Client: What is the target, and what are the two starting sequences?

Consultant: The target is a universal stress protein from Intrasporangiaceae, possibly one domain of it. The binder is an 89-residue minibinder.
Target sequence: MIITSPSPPQTPSVRPVAPPEVVAGIVNDGSAAVVAQAAVRLARELGGRVRFVQVLPDGLDDHERADAEAATFGAALRALHGRPRVQATFEAPPGDARELLVRRSRLAMALVVGQDKPGEGAQHGVAAYCQANSGCRVLVVPAPDGR
Starting binder sequence: NKAVVEFEFIAKNKDGNVFIFEAKLIVDKDEGIVYGSLEKIKVIPNATPDFDMDIDYDADLSDDEVFDLIAKRMAKLRQKVKKLVEKKQ

Predicted starting complex, target first:
């Protein structure tokens, strides 16, 4: 028999609040691919899903924002293509995405982000902010050797 | 409180690989957020000429170029939905 709807109860007497979730903060800075891959790999190991939060710079016009969203979304798609059983959602929130990442971390098993750039400092760095404020384990993915 | 816009994209690349992509864009009126839920990514390698599925895009593209196209279309659709939600305020 095929169970086609998650809404019908399947005789578990008690269910956990939510399945495992990995939150990934992806930035259009050359790290999106390795962060997305790490998040999808971890979610597969946990039997969970990935919530991608796209972290976009302030001050982009609509065209620039769409291009940045497409780049980070494309990295996530390629990571999921290698592991098609992992379910995912995507967000590109307005304003400070780091606050959304921290909020999502409170219900997550892990928060995966890329290493901060040397010039970002604490006021702009995603990894630094998440490490200081996260409600769960933070995995910081090293930057790929870049140009 | 939530509205759903469904997105489906089917493409065949130059190597005969067929990509099937399905997603939902979710408008959360309480949070003012438009986000995507990925429902399907499937690649059928070396699809035969008699593949019985409508192809939205069939061009001389690599696999990576198909992913770029999918990502661009999703981002543009999300931006359009976001603007429509903002105008209703």
């Amino acid at each position: 028999m095929i169970i086609t709807s998650p809404s019908p109860p399947q005789t578990p007497s008690v269910r956990p609040v939510a399945p495992p979730e990995v939150v990934a903060g992806i930035v259009n800075d050359g790290s999106a691919a390795v962060v997305a891959q790490a998040a999808v790999r971890l979610a597969r190991e946990l039997g969970g899903r990935v919530r991608f939060v796209q972290v976009l710079p302030d001050g982009l016009d609509d065209h620039e924002r769409a291009d940045a969203e497409a780049a980070t979304f494309g990295a996530a798609l390629r990571a999921l293509h290698g592991r098609p059983r992992v379910q995912a959602t995507f967000e590109a929130p307005p304003g400070d995405a780091r606050e959304l990442l921290v909020r999502r971390s409170r219900l997550a098993m892990a928060l995966v982000v890329g290493q901060d750039k040397p010039g970002e400092g604490a006021q702009h760095g995603v990894a630094a902010y998440c490490q200081a404020n996260s409600g769960c384990r933070v995995l910081v993915v090293p930057a790929p050797d870049g140009r | 409180n939530k509205a759903v816009v469904e997105f489906e994209f089917i493409a065949k690349n130059k190597d005969g690989n067929v990509f099937i992509f399905e997603a939902k864009l979710i408008v959360d009126k309480d949070e003012g957020i438009v986000y995507g839920s990925l429902e399907k990514i499937k690649v059928i390698p070396n699809a035969t000429p008699d593949f019985d599925m409508d192809i939205d895009y069939d061009a001389d593209l690599s696999d990576d170029e198909v992913f770029d196209l999918i990502a661009k279309r999703m981002a543009k659709l999300r931006q359009k939905v976001k603007k429509l939600v903002e105008k209703k305020q």

Client: What does the site look like?

Consultant: It pairs a helix with an exposed strand. Target F73, L77, L80 and F90 make a greasy strip, with H81 at one end. Around it sit charges: D62 and E69 are acidic; R65, R78 and R104 are basic. The starting binder lays strand 3 along the target strand, with backbone H-bonds from G36 to F90 and from L38 to A88. Its helix 1 covers the target helix, using F67, I70, A71, M74 and A75, while D68, R78 and K83 form salt bridges.

Client: How are the effects judged?

Consultant: Every structure and outcome here is computed, not measured: a model predicts each complex, and its interface is scored against that of the running best. Whether any design really binds is unknown.

Client: Trial 1 starts on helix 1, with Q79->R and K83->R. Can you please tell me, is the variant better, worse, or the same as the running best for binding the target?

Consultant: Worse, by prediction. Binder Q79 only grazes target D62 and A66, while K83 holds a salt bridge with D62. In the variant, R79 pairs with D62 and E69, but R83 has no lasting contact. One acid may simply be passed between two binder positions, with R79 also placed near the like charge of target R65.

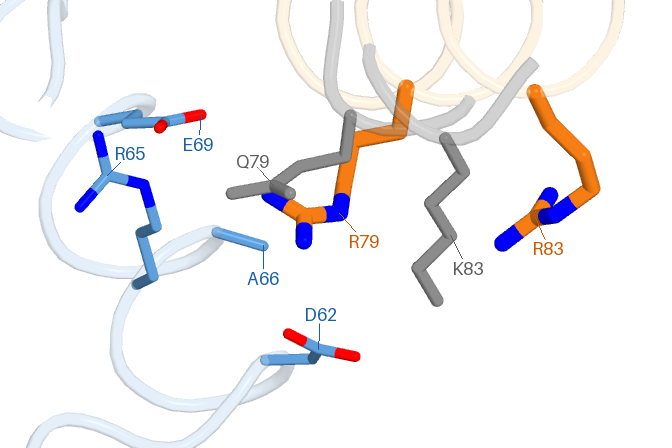
Binder Q79->R and K83->R near target D62, R65, A66 and E69, with the old side chains gray, the new ones orange and the target blue. Throughout, dashed lines are the polar contacts of just the one model drawn; a bond that most other predictions lack is treated as absent in the text.

Client: Trial 2 pairs V4->Y on strand 1 with E22->D on strand 2. Would this variant hurt the binder's grip on the target?

Consultant: Yes, it is predicted to weaken binding greatly. Neither V4 nor E22 touches the target beforehand, and the model finds no reliable pose afterwards. The contacts can't say why. An inference is that the bulkier, more polar tyrosine upsets the binder's own packing, but the two edits aren't separated.

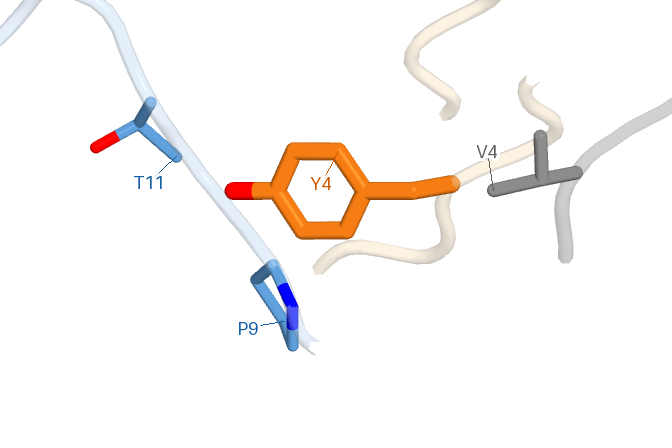
Binder V4->Y, with target P9 and T11.

Client: Trial 3 changes helix 1 twice: D68->Q and A75->F. Where does the variant land relative to the running best?

Consultant: Far below it, in the model's estimate. D68 has a salt bridge with target R78, and the small A75 nestles against A66, E69 and A70. Q68 has no charge to offer R78, and F75 is much larger than alanine. Either could plausibly do harm; with the pose no longer reliable, the blame can't be divided.

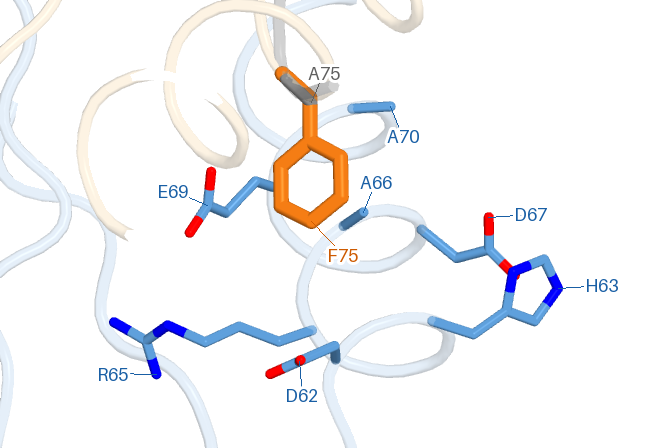
Binder A75->F, laid onto the earlier design's pose, near target residues including A66, E69 and A70.

Client: Trial 4 makes D64->R and A75->L, again on helix 1. Would you expect these edits to loosen this binder's hold on the target?

Consultant: Yes, the predicted hold loosens drastically, and again no trustworthy pose emerges. D64 lies lightly against target R78, so R64 would bring like charge towards it. L75 also adds bulk where alanine fits closely. The charge reversal is a reasonable suspect, though the trial doesn't isolate it.

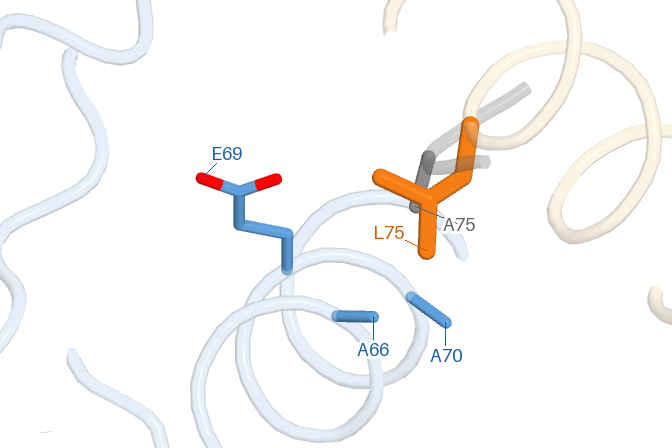
Binder A75->L, with target A66, E69 and A70.

Client: Trial 5 is a single edit on strand 3, G36->P. True or false: relative to the running best, it would favor binding to the target.

Consultant: False; it is predicted to disfavor binding strongly. G36 contributes a backbone H-bond to target F90. Proline has no backbone N-H and fits poorly in a strand, which probably explains why the model loses confidence in the pose.

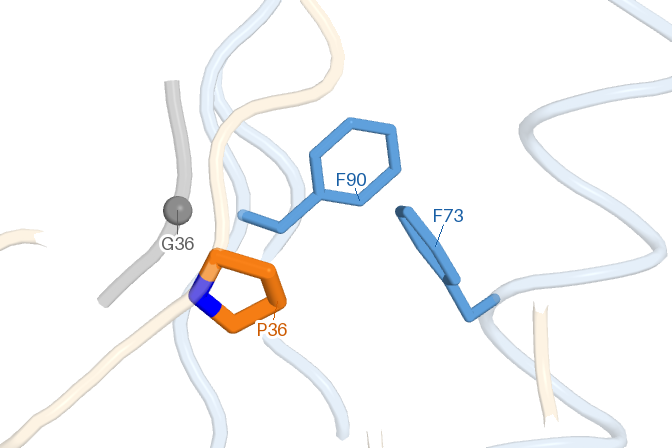
Binder G36->P, laid onto the earlier design's pose, beside target F73 and F90.

Client: Trial 6 returns to helix 1 with F67->Y and A71->N. Can you please tell me, is the variant better, worse, or the same as the running best?

Consultant: Much worse, by prediction, with no dependable pose. F67 packs against target L77, R78 and H81; A71 packs against A70 and F73. Asparagine puts a polar group against that greasy patch, a likely problem, but this trial alone can't clear or convict either edit.

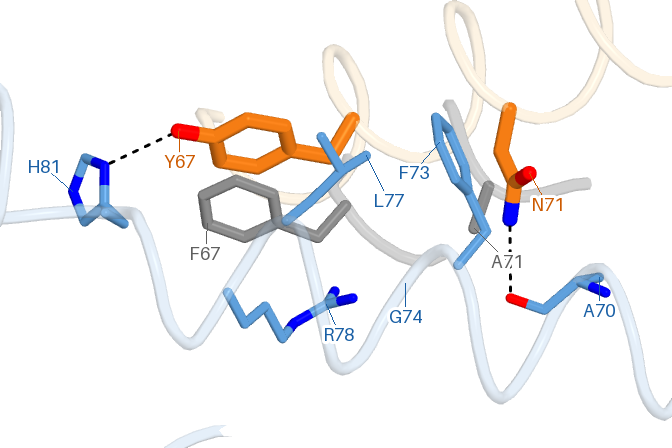
Binder F67->Y and A71->N, near target A70, F73, L77, R78 and H81.

Client: Trial 7 has F67->Y again, now with E6->P on strand 1. Would this variant hurt the binder's grip on the target?

Consultant: No, it is predicted to improve it, so both edits carry forward. Y67 keeps the packing on target L77, R78 and H81 and adds an H-bond to H81. Position 6 touches nothing on the target before or after. The tyrosine's extra polar contact is the visible gain, though P6 may also contribute.

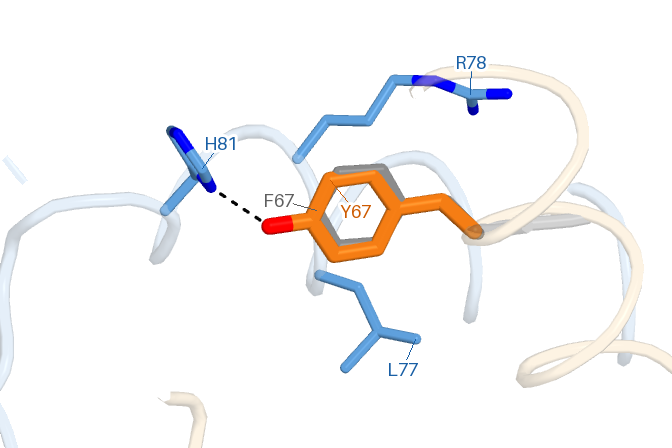
Binder F67->Y, with target L77, R78 and H81.

Client: Trial 8 changes strand 3: G36->F and K42->E. Where does the variant land relative to the running best?

Consultant: Above it, on the computed ranking, and it becomes the running best. F36 keeps the backbone H-bond to target F90 and adds a ring packed on F73 and F90. Binder M74 also reaches F90. Position 42 has no lasting target contact either way. Aromatic surface meeting aromatic surface likely helps, but E42's share is unknown.

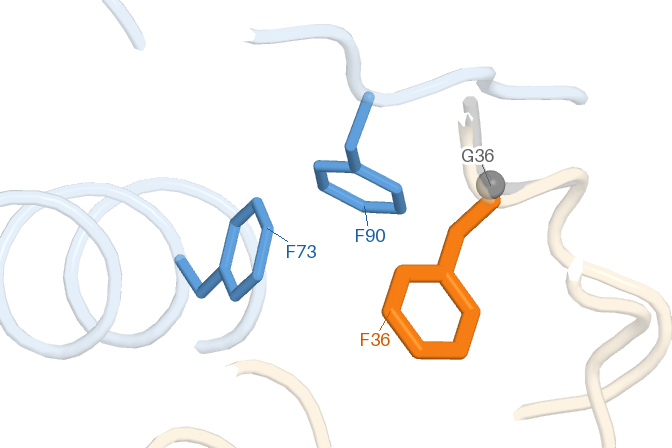
Binder G36->F, with target F73 and F90.

Client: Trial 9 is A3->I on strand 1. Would you expect it to loosen this binder's hold on the target?

Consultant: No, the predicted hold is essentially unchanged, and A3 stays. Neither alanine nor isoleucine touches the target here, which fits the flat result.

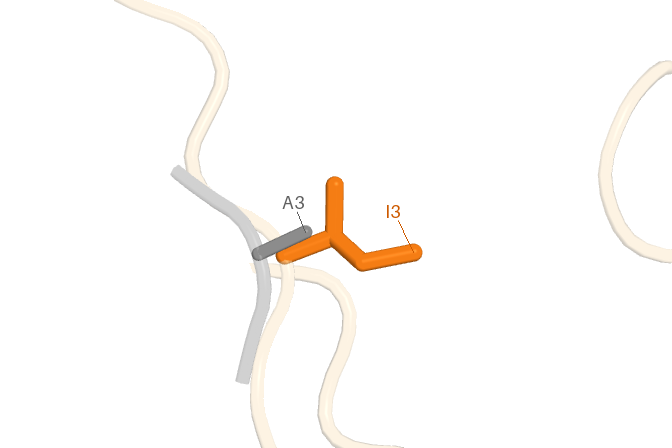
Binder A3->I, with no target residue close enough to be drawn.

Client: Trial 10 tries A75->I alone on helix 1. True or false: relative to the running best, it would favor binding to the target.

Consultant: False; binding is predicted to be about unaffected, so A75 stays. I75 keeps the contacts with target E69, A70 and F73 and adds A66. Binder R78 and K82 gain H-bonds to the target backbone, but L38, I41 and I70 each lose a packing contact. The gains and losses may roughly cancel.

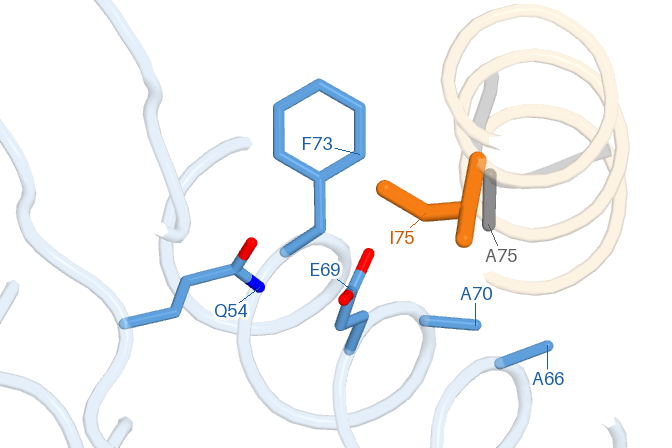
Binder A75->I, near target A66, E69, A70 and F73.

Client: Trial 11 makes I70->K and A71->Y on helix 1. Can you please tell me, is the variant better, worse, or the same as the running best?

Consultant: Far worse, by prediction, and the pose becomes unreliable. I70 packs on target L77, and A71 on A70 and F73. K70 brings charge to a greasy contact, while Y71 puts a large ring where a small side chain fits. Both are plausible faults, and they can't be told apart.

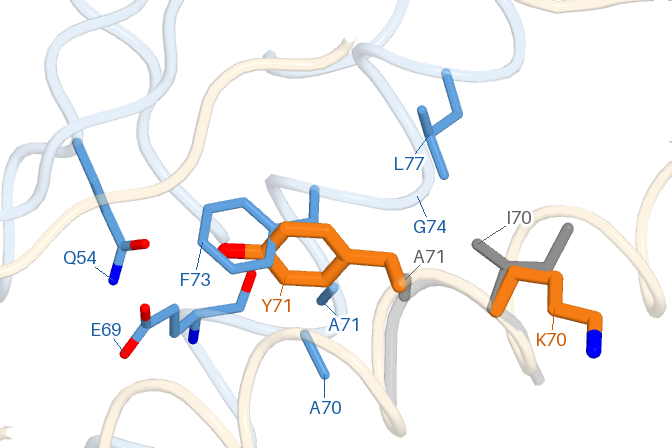
Binder I70->K and A71->Y, laid onto the earlier design's pose, near target A70, F73 and L77.

Client: Trial 12 makes F36->P and E39->N on strand 3. Would this variant hurt the binder's grip on the target?

Consultant: Yes, it is predicted to weaken binding severely. P36 still packs on target F73 and F90, but its backbone H-bond to F90 is gone, as expected for proline. N39 only skims A88 and T89. The whole pose shifts, and M74 loses F90. E39->N may play a part too.

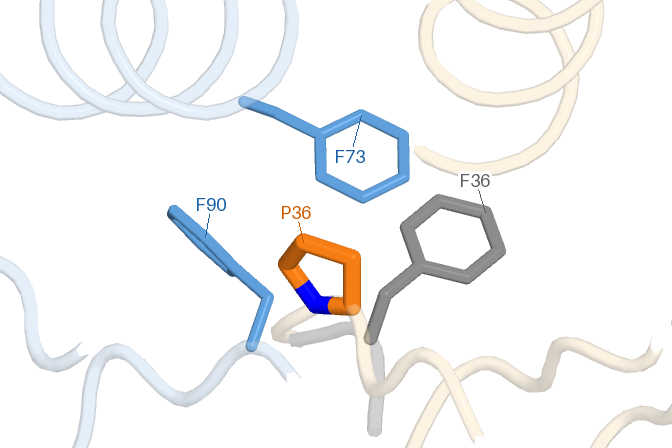
Binder F36->P, with the old binder laid onto the new pose, beside target F73 and F90.

Client: Trial 13 is K72->L on helix 1. Where does the variant land relative to the running best?

Consultant: Roughly on par, the model suggests, so K72 stays. L72 packs on target A70, which K72 only brushes. Meanwhile, binder R78 loses its H-bond to the backbone of A92. A small greasy gain may be offset by that polar loss.

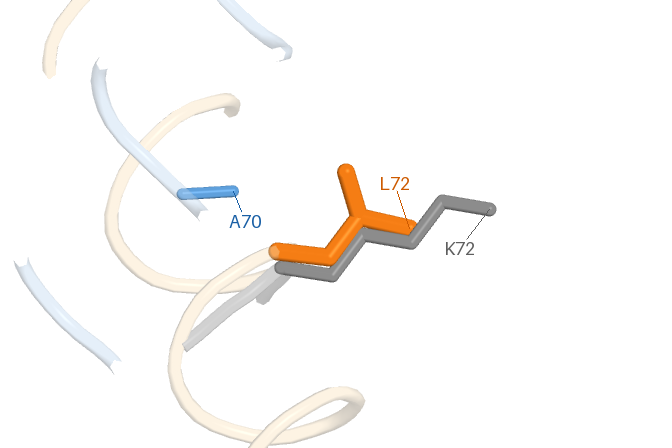
Binder K72->L, with target A70.

Client: Trial 14 is R78->A on helix 1. Would you expect it to loosen this binder's hold on the target?

Consultant: No, the hold is predicted to stay about the same, and R78 is kept. Binder R78 has a salt bridge with target E69 and an H-bond to the backbone of A92. A78 gives up both, but nearby K82 takes them over. One basic side chain seems able to stand in for the other.

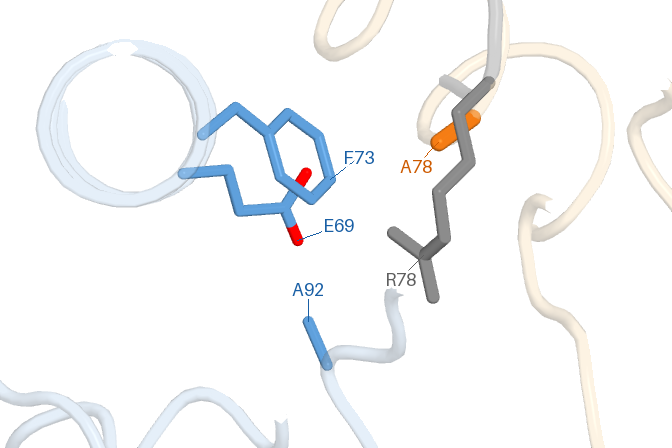
Binder R78->A, with target E69, F73 and A92.

Client: Trial 15 is I41->L on strand 3. True or false: relative to the running best, it would favor binding to the target.

Consultant: True, according to the prediction, and L41 carries forward. Both side chains pack on target L80, so the direct contact hardly changes. A salt bridge between binder E31 and target R104 appears elsewhere, but the contacts don't show how position 41 would cause it.

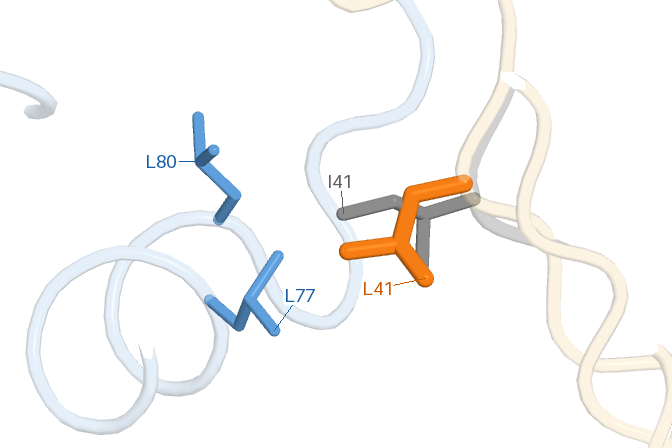
Binder I41->L, with target L77 and L80.

Client: Trial 16 pairs F21->Y on strand 2 with Y35->L on strand 3. Can you please tell me, is the variant better, worse, or the same as the running best?

Consultant: Far worse, by prediction. Y21 still packs on target L77, and L35 still packs on T89 and E91. The listed loss is the salt bridge from binder E31 to R104. That seems a thin explanation for so large a drop; losing the aromatic ring at 35 may matter as well.

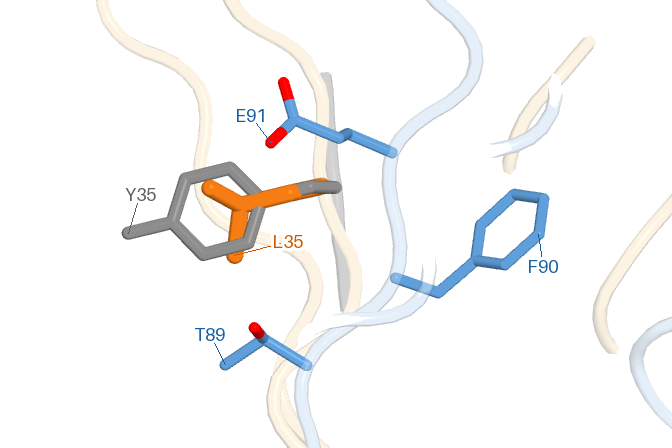
Binder Y35->L, with target T89, F90 and E91.

Client: Trial 17 changes two strand 3 neighbours, F36->M and L38->F. Would this variant hurt the binder's grip on the target?

Consultant: Yes, a large loss of binding is predicted. M36 keeps its packing on target F73 and F90, and both backbone H-bonds survive. F38 even gains L77 and L80. However, L41 loses L80 and M74 loses F90. The larger F38 may crowd its neighbours, but the missing ring at 36 could count too.

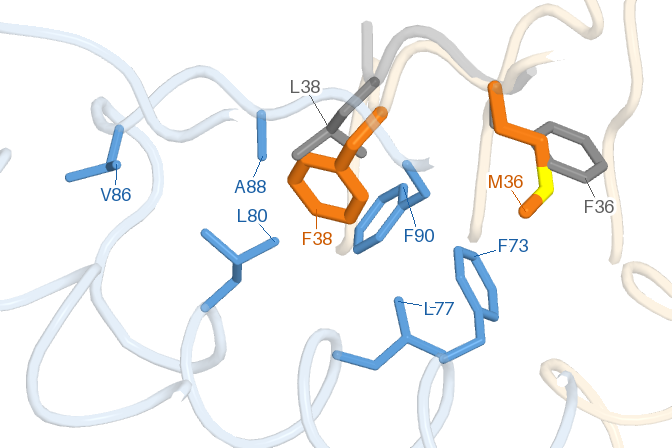
Binder F36->M and L38->F, near target F73, L77, L80, A88 and F90.

Client: Trial 18 is S37->K on strand 3. Where does the variant land relative to the running best?

Consultant: About level with it, as modelled, so S37 stays. Serine only grazes target A88 and T89, whereas K37 packs on T89. Added contact with a polar threonine at this spot appears to be worth little.

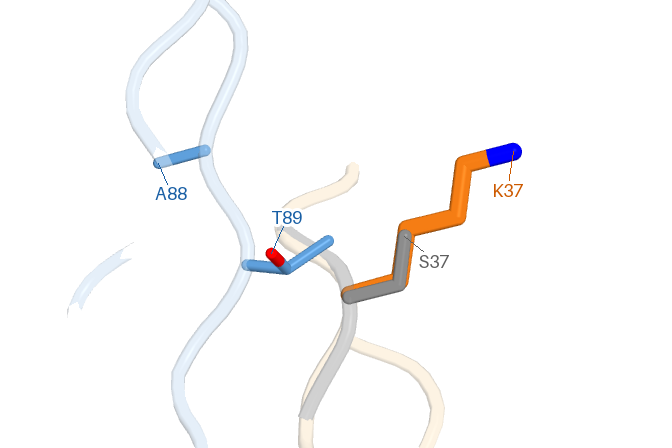
Binder S37->K, with target A88 and T89.

Client: Trial 19 makes F36->L on strand 3 and Y67->F on helix 1. Would you expect these edits to loosen this binder's hold on the target?

Consultant: Yes, the predicted hold loosens greatly. L36 keeps its packing on target F73 and F90 and its backbone H-bond, but the aromatic ring is gone. F67 keeps its packing yet loses the H-bond to H81. F21 and L41 gain contacts, while L38, M74 and A75 lose some. Both lost features are plausible causes, not separable here.

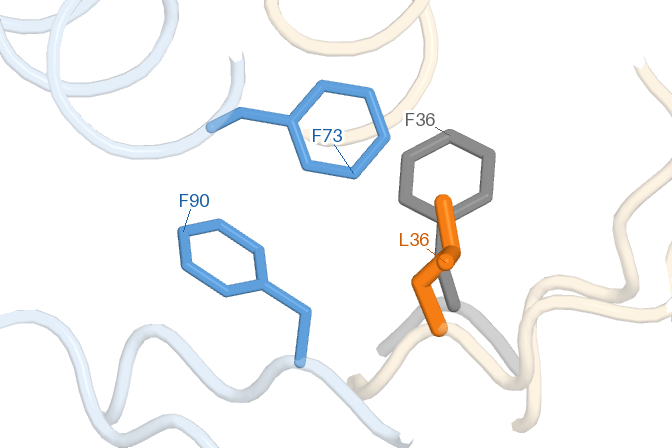
Binder F36->L, with target F73 and F90.

Client: Which design is best overall, then?

Consultant: The one set by trial 15, carrying E6->P, F67->Y, G36->F, K42->E and I41->L. It is predicted to be far better than the start, with a confident interface.
Final binder sequence: NKAVVPFEFIAKNKDGNVFIFEAKLIVDKDEGIVYFSLEKLEVIPNATPDFDMDIDYDADLSDDEVYDLIAKRMAKLRQKVKKLVEKKQ

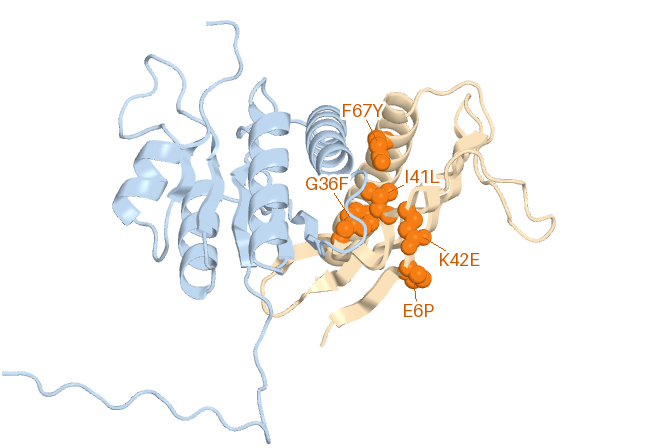
The whole final complex, with the target pale blue, the binder pale orange and the side chains that differ from the start as orange spheres.

Client: What does this target want from a binder?

Consultant: The predictions favor a strand and a helix that cover the greasy strip together. On the strand, position 36 wants an aromatic side chain against target F73 and F90, plus a free backbone N-H: both proline variants fall far behind, and so do the leucine and methionine ones, though each of those has a second edit. Position 38 suits leucine, and 41 a greasy side chain, with leucine ahead of isoleucine. Keep Y35, with the caveat that its replacement is tested only alongside F21->Y.

On the helix, position 67 favors tyrosine, which can pack on L77 and H-bond to H81. Keep I70 greasy and A71 small and nonpolar. Position 75 tolerates isoleucine, while leucine and phenylalanine appear only in failing pairs.

For charge, put acids near target R78 and R104, as D68 and E31 do, and bases near D62 and E69, as K83 and R78 do. R78 is replaceable while K82 can cover for it. Avoid proline in the pairing strand, polar or charged groups against the greasy strip, and extra bulk where the helices sit close.